# Editing a nanobody against a marmot ribonuclease H-like protein

The target was a ribonuclease H-like protein from Marmota flaviventris.

Target sequence: MLDIIQGTRLDLTDIPLTIRDADLYTDGSSYVRDGIRYAGAAVVTGQKEVIWSQALPRGSSAQKAEIIAVTQALRWAKGKRVNIYTDSNYAFATAHVHGQIYKQRGLLTSDGKTIKNKQEILELLEAIWLPDKLAIIHWPGHRKDDSPQTQGNNLADQTARKIAL

Starting nanobody, numbered sequentially along the chain: QVQLQESGGGLVQAGGSLRLSCAASGSISRFFWSGWYRQAPGKQRELLASIFSSGTRLYADSVKDRFTISRDNAKNTVYLQINSLKPEDTAVYYCNSLEMRGGLILGDYWGQGTQVTVSS

Folding the sequences together gives this model.
């Protein structure tokens, strides 16, 4: 069943807002330890405050964790003007492009199979409407400079990895 | 209706380079997103690189150090520079561009593909 009535918000951008209430950094983690896959997700502010973190069900993928983290940042940002940073190619592309394609296809791949992370993507697409103004920005991971964005991204990564256990 | 045409493929020795071109029949300034895919026989189509109208570029981990995507609005062309080619890069390469406004997909355009064959 295609839902083509409306796309996403017209003001969604991948360029940082200059006038905003917060900068948020998101990350998801998934790794194997002693044969068990642990996963966690986190949202932190530019002031180094962890505003949300959670261990995710064991077996959860990194991609699932990344989508959940962005969704929780969007939920926290209801009614606010925010920049949301992610180093996840998957979450970034889903929010800006592929989520709408999936929605038009009834949440199917181009060859007709059900998309991965269907429920998490639906929740992301719903949450994207909650902020008053919104930028979702890709920030490359593993940078070593002292920029606020790198510091925030590193803290989100550390938090997601810790909470996963 | 925009048409896309890939070119620049061919036979190349391992370690070599090619520049693939995706020429559009109209202005590419209307594309919010463009991507290059490849598909080898018996394998699923894989997204290699993408470029947003903002200039943001994303790469698959398998190619991020060897491939570079770019666009030239004056020539209405999206490029993929593919360096340090390996036999496993042998595939048909496709370009895809999306015309979008506020997340609404106004056009989803595909080329017919260009073959890249890498010999050892």

All structures and effects described here came from a prediction model, and binding was never measured.

## L58E

The first mutant put glutamate in place of L58, a residue in the binder's CDR2 loop that lay against target N89, F92 and H138. Predicted affinity increased, making this the current lead.

E58 hydrogen bonded to target H98, and the binder shifted. The backbones of binder R57 and G103 gained hydrogen bonds to target N89 and R9, respectively, while binder T56 and Y59 lost theirs to target D14 and N89. The gain may have come from this repositioning as much as from glutamate itself.

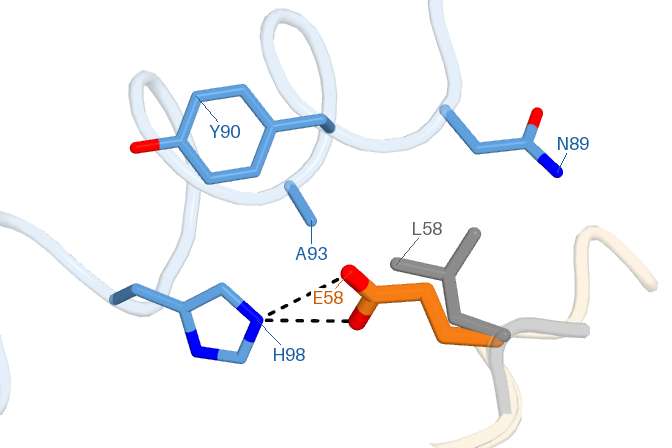
L58E near target N89, Y90, A93 and H98 (blue), with the old side chain gray, the new one orange and the old binder laid onto the new pose. Only one of the repeated predictions is pictured each time, with dashes for its possible hydrogen bonds; a bond that most other predictions lack is treated as absent in the text.

## F32Y

In CDR1, binder F32 rested against target D14, H96 and V97, and F32Y added a hydroxyl to its ring. The predicted effect was strongly negative.

The model could no longer place the binder with confidence. Perhaps the site had no room for the hydroxyl, or no partner to compensate for burying it.

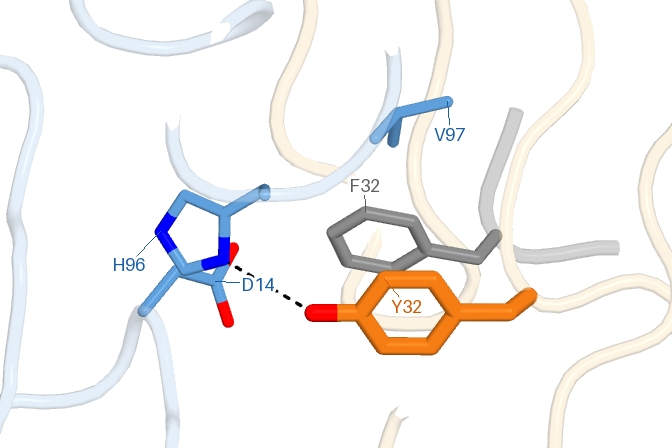
F32Y beside target D14, H96 and V97.

## R101E

R101E reversed the charge of a CDR3 residue that only grazed target L10. Predicted affinity increased, and the edit joined L58E in the current lead.

E101 made only faint contact with target R9 and L10, so the contacts did not explain the gain. One possibility is that a negative charge was more comfortable than a positive one near target R9.

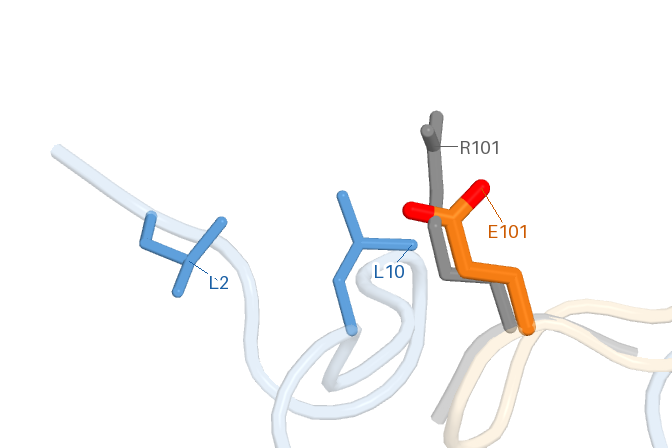
R101E with target L2 and L10.

## L104E

Further along CDR3, L104 leaned on target T8 and L10. Exchanging it for glutamate had a negative predicted effect, and the edit was dropped.

E104 scarcely reached either residue. A carboxylate prefers water to a nonpolar surface, so it probably gave up packing that leucine had supplied.

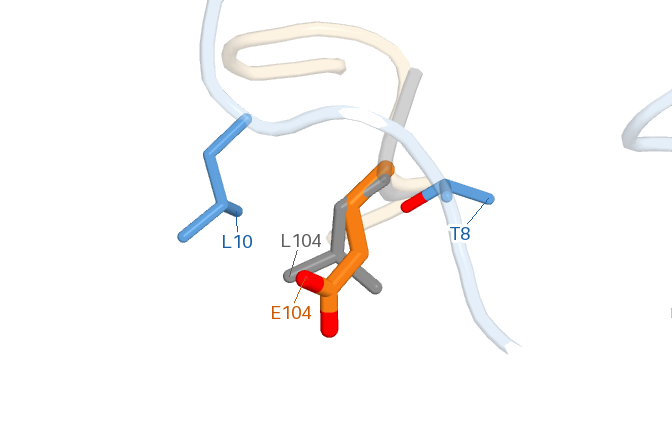
L104E next to target T8 and L10.

## D108G

D108G removed a CDR3 side chain that formed a salt bridge with target R105. Predicted affinity decreased sharply.

No reliable complex emerged. Losing the charge pair was a plausible cause, and glycine may also have made the loop more flexible.

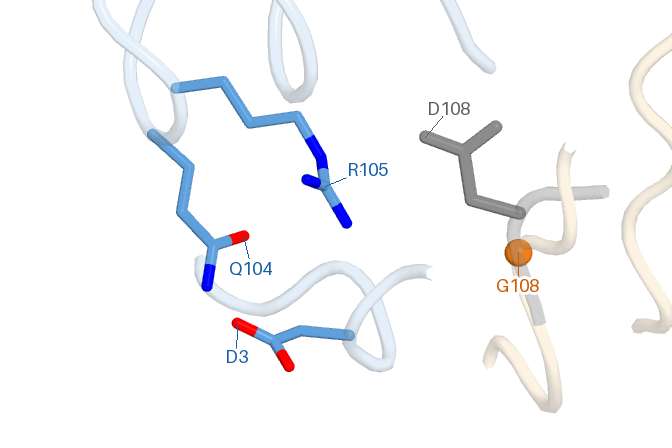
D108G with target D3, Q104 and R105.

## L104Y

This mutant placed tyrosine at binder position 104, where leucine touched target T8 and L10. The result was a large decrease in predicted affinity.

Y104 kept contact with target L10 and reached I5 and Q6 instead of T8. The contacts alone did not account for so large a loss, though the rigid ring may have fitted this stretch less well than leucine.

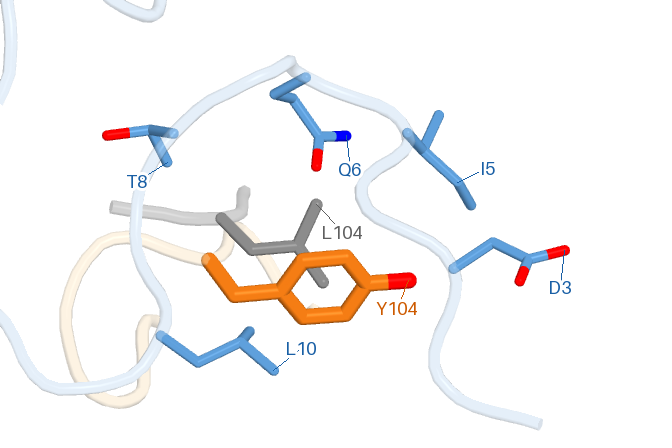
L104Y among target D3, I5, Q6, T8 and L10.

## F52L

The ring of F52, in CDR2, sat against target F92, A93 and V97. Replacing it with leucine had a strongly negative predicted effect.

The binder's placement became uncertain. Leucine is also hydrophobic, which suggests that this patch called for the size or flat face of an aromatic ring.

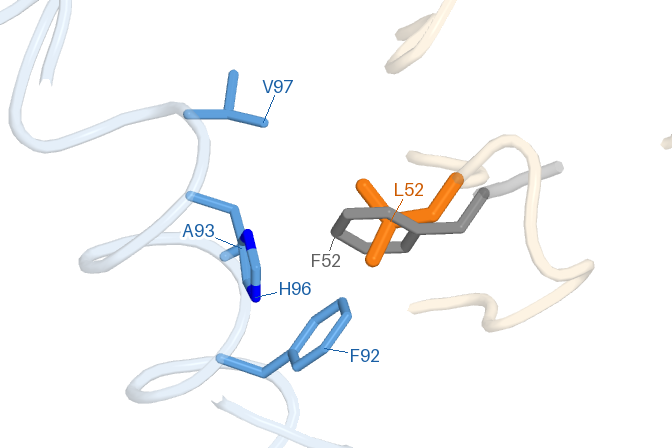
F52L facing target F92, A93, H96 and V97.

## W33I

W33I put a branched aliphatic side chain in CDR1, where tryptophan had covered target V97 and I101. Predicted affinity decreased steeply.

The model found no convincing arrangement for the pair. Isoleucine is much shorter than tryptophan and probably could not span the same surface.

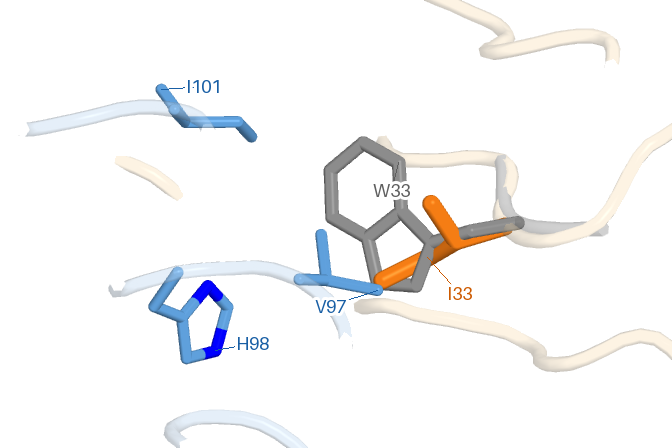
W33I laid onto the earlier design's pose, with target V97, H98 and I101.

## F32W and G102Y

This mutant enlarged both binder F32, which contacted target D14, H96 and V97, and binder G102, which brushed target R9, L10 and L12. Together, the edits had a strongly negative predicted effect.

There was no dependable pose to inspect. Tryptophan could have crowded its site, or tyrosine could have disturbed a CDR3 shape that relied on glycine, but the effects could not be separated.

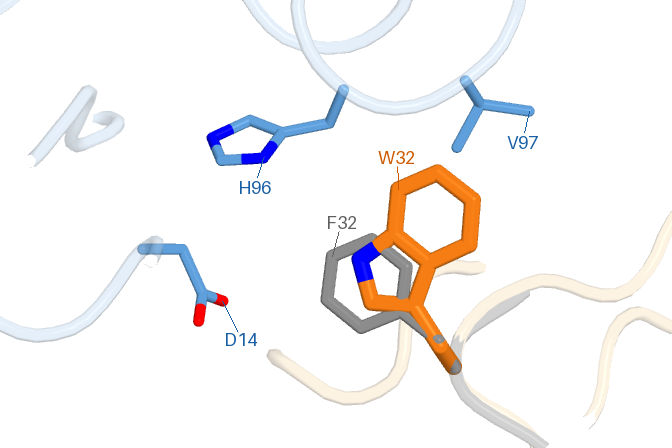
F32W laid onto the earlier design's pose, with target D14, H96 and V97.

## D108W

Binder D108, the salt bridge partner of target R105, was next changed to tryptophan. Predicted affinity decreased by a wide margin.

As with glycine, the model could not settle on a binding mode. Similar results from the smallest and largest residues pointed to the loss of aspartate's charge or hydrogen bonding as the likely problem.

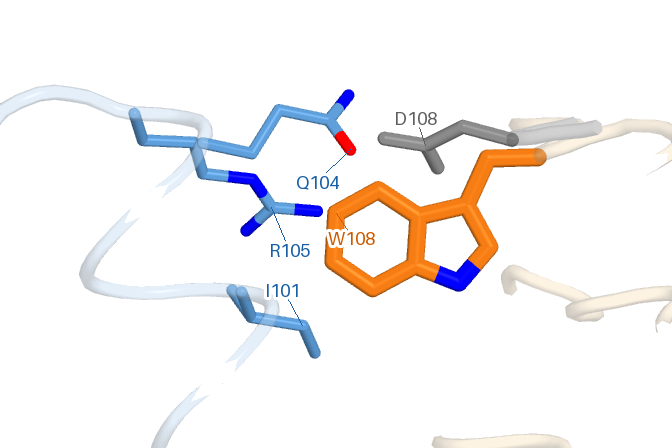
D108W near target I101, Q104 and R105.

## W33I and E101M

Here isoleucine replaced binder W33, which lay on target V97 and I101, and methionine replaced binder E101, which skimmed target R9 and L10. The predicted effect was large and negative.

The complex could not be modelled with confidence. W33I had done the same alone, so E101M evidently did not rescue it, and methionine's own effect remained unknown.

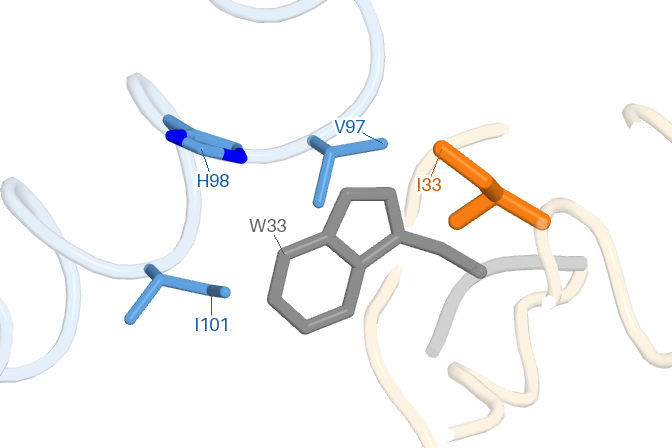
W33I beside target V97, H98 and I101.

## W33Y and R57T

W33Y gave the binder a smaller ring with a hydroxyl where tryptophan had met target V97 and I101. Alongside it, R57T shortened a CDR2 residue whose backbone hydrogen bonded to target N89. Predicted affinity increased greatly, and the current lead now carried W33Y, R57T, L58E and R101E.

Y33 lay against target V97 and H98, while T57 kept the backbone bond. The pose shifted and brought in the binder's framework: K43 formed a salt bridge with target D111, Q44 bonded backbone to backbone with target S110, and L47 met target H98. Binder E58 lost its hydrogen bond to target H98, and binder L98 and M100 left target I101 and Q100. The new seating probably explained the gain, but neither edit could be credited alone.

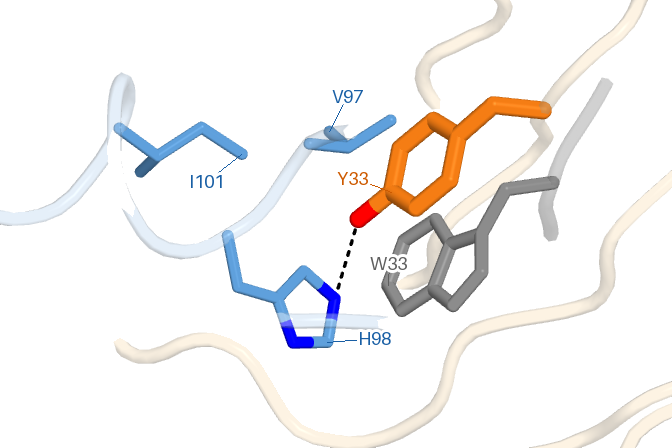
W33Y with target V97, H98 and I101.

## L104R

In the new pose, binder L104 rested on target L10. Substituting arginine decreased predicted affinity severely.

R104 touched target I5 and L10, but the framework bonds to target D111 and S110 disappeared, as did the contact between binder E58 and target Y90. Acidic, aromatic and basic replacements had now all fallen short, suggesting that a compact nonpolar side chain fitted best.

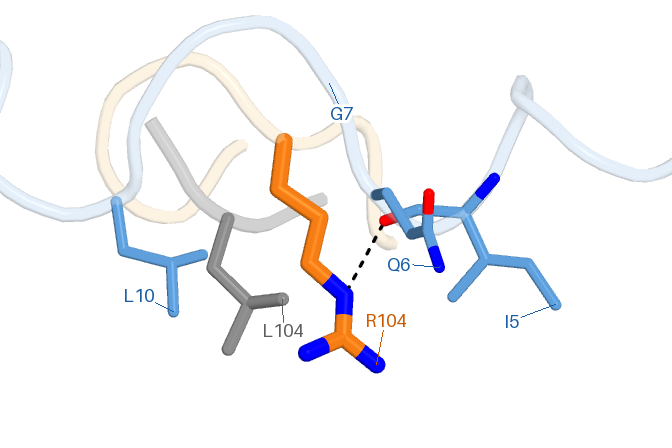
L104R alongside target I5, Q6, G7 and L10.

## F32Y in the Y33 background

F32Y was applied to the current lead, in which binder F32 still contacted target D14, H96 and V97. The predicted effect was once more strongly negative.

No trustworthy pose resulted. Seeing this in both backgrounds strengthened the inference that the site could not accommodate the hydroxyl.

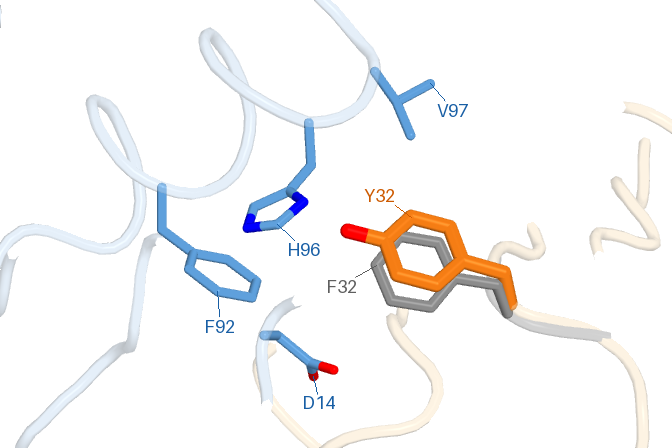
F32Y overlaid on the earlier design's pose, with target D14, F92, H96 and V97.

## I105S

I105S introduced a small polar residue in CDR3, where isoleucine had nestled against target G7. A large decrease in predicted affinity followed.

The model was unsure where the binder belonged. Serine may have removed nonpolar cover from the target's N-terminal segment, or weakened the packing that shaped CDR3.

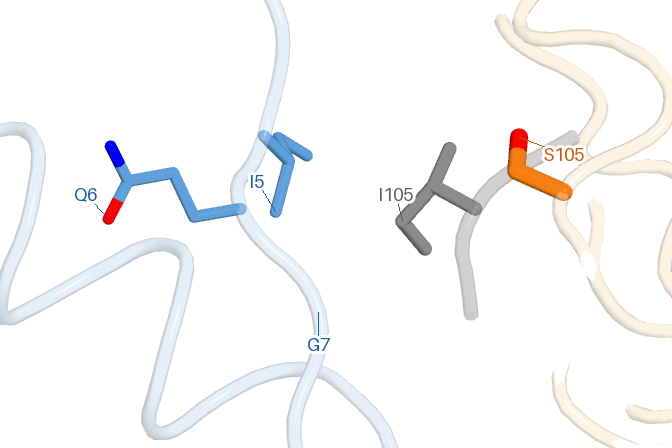
I105S laid onto the earlier design's pose, with target I5, Q6 and G7.

## E58L

Binder E58 now sat against target N89, Y90 and A93, and E58L restored the starting leucine. The predicted effect was heavily negative.

The mutant had no well-defined pose. Glutamate had already lost its hydrogen bond to target H98, so that bond could not explain the difference. Leucine's branched shape may simply have suited the site poorly.

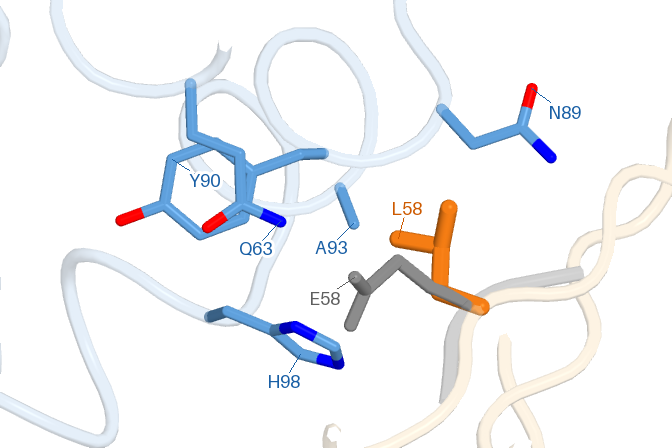
E58L placed on the earlier design's pose, with target Q63, N89, Y90, A93 and H98.

## Y33F

Y33F removed only the hydroxyl from the binder ring that touched target V97 and H98. Predicted affinity decreased sharply.

F33 held on to target V97 but no longer contacted H98. Elsewhere, binder E58 parted from target N89, and binder W110 from target L2. This mutant isolated the hydroxyl, which probably helped position the binder through a polar interaction with target H98.

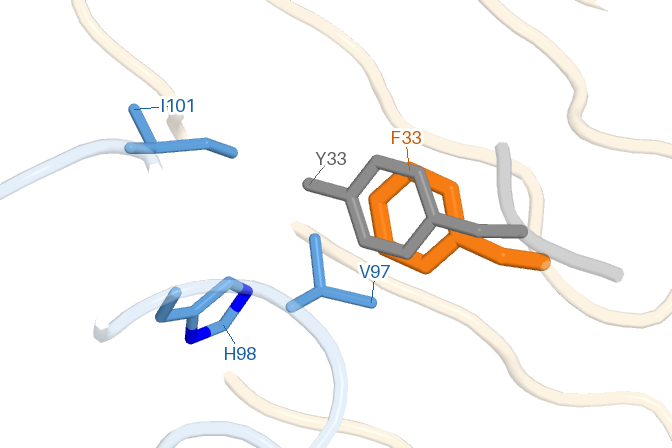
Y33F near target V97, H98 and I101.

## E58F

E58F set an aromatic ring where the binder's glutamate met target N89, Y90 and A93. The predicted effect was positive, and the edit was kept.

F58 lay against target Y90, A93 and H98, although binder D108 lost a hydrogen bond to the backbone of target I5. Given leucine's result, hydrophobicity alone was an unlikely explanation. A flat ring may have matched the neighbouring tyrosine and histidine rings better.

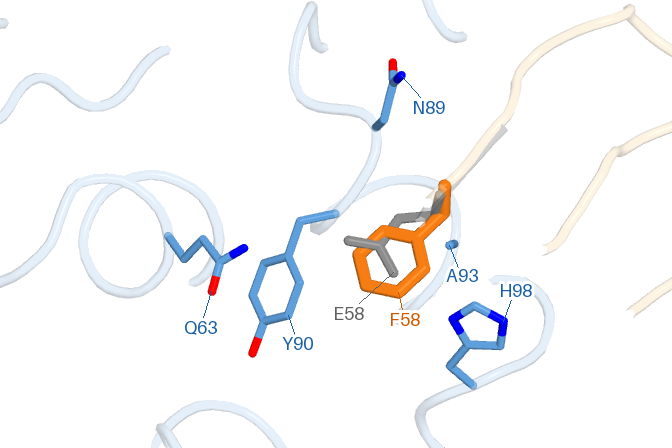
E58F among target Q63, N89, Y90, A93 and H98.

## The final design: W33Y, R57T, L58F and R101E

The E58F mutant was the best design overall, with a confidently modelled interface and far higher predicted affinity than the start.

Final sequence: QVQLQESGGGLVQAGGSLRLSCAASGSISRFFYSGWYRQAPGKQRELLASIFSSGTTFYADSVKDRFTISRDNAKNTVYLQINSLKPEDTAVYYCNSLEMEGGLILGDYWGQGTQVTVSS

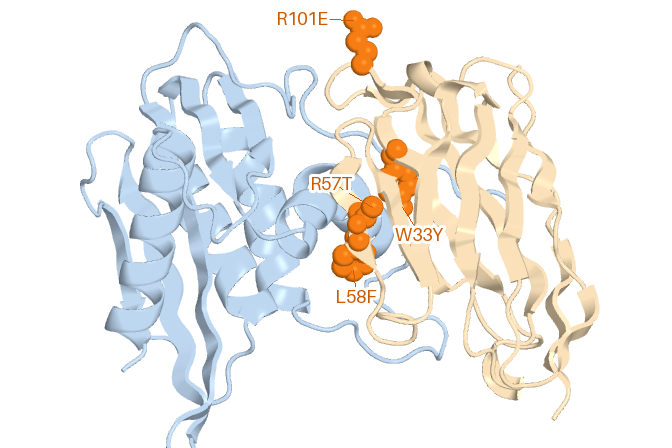
The final complex, with the target pale blue, the binder pale orange and side chains that differ from the start as orange spheres.

## What this target wants from a binder

The predictions favored aromatic side chains against the target helix running through Y90, F92, A93, H96, V97 and H98. Phenylalanine did best among the residues tried at binder positions 32, 52 and 58. Position 33 favored tyrosine, which arrived together with T57 and, like binder S50, hydrogen bonded to target H98 in the final model.

Along the target's N-terminal segment, the favored arrangement combined backbone hydrogen bonds from binder G103 with aliphatic packing, binder L104 against target L10 and binder I105 against target I5. At nearby binder position 101, glutamate was preferred to arginine. The framework added charge pairs, binder K43 with target D111 and binder D61 with target K116, though neither was tested directly.

The changes to avoid, according to the predictions, were enlarging binder F32, removing the hydroxyl of Y33, using isoleucine at 33 or leucine at 52 or 58, putting charged or aromatic residues at 104, and shrinking I105 to serine. Replacing binder D108 was also costly while it paired with target R105, although that pair was absent from the final interface.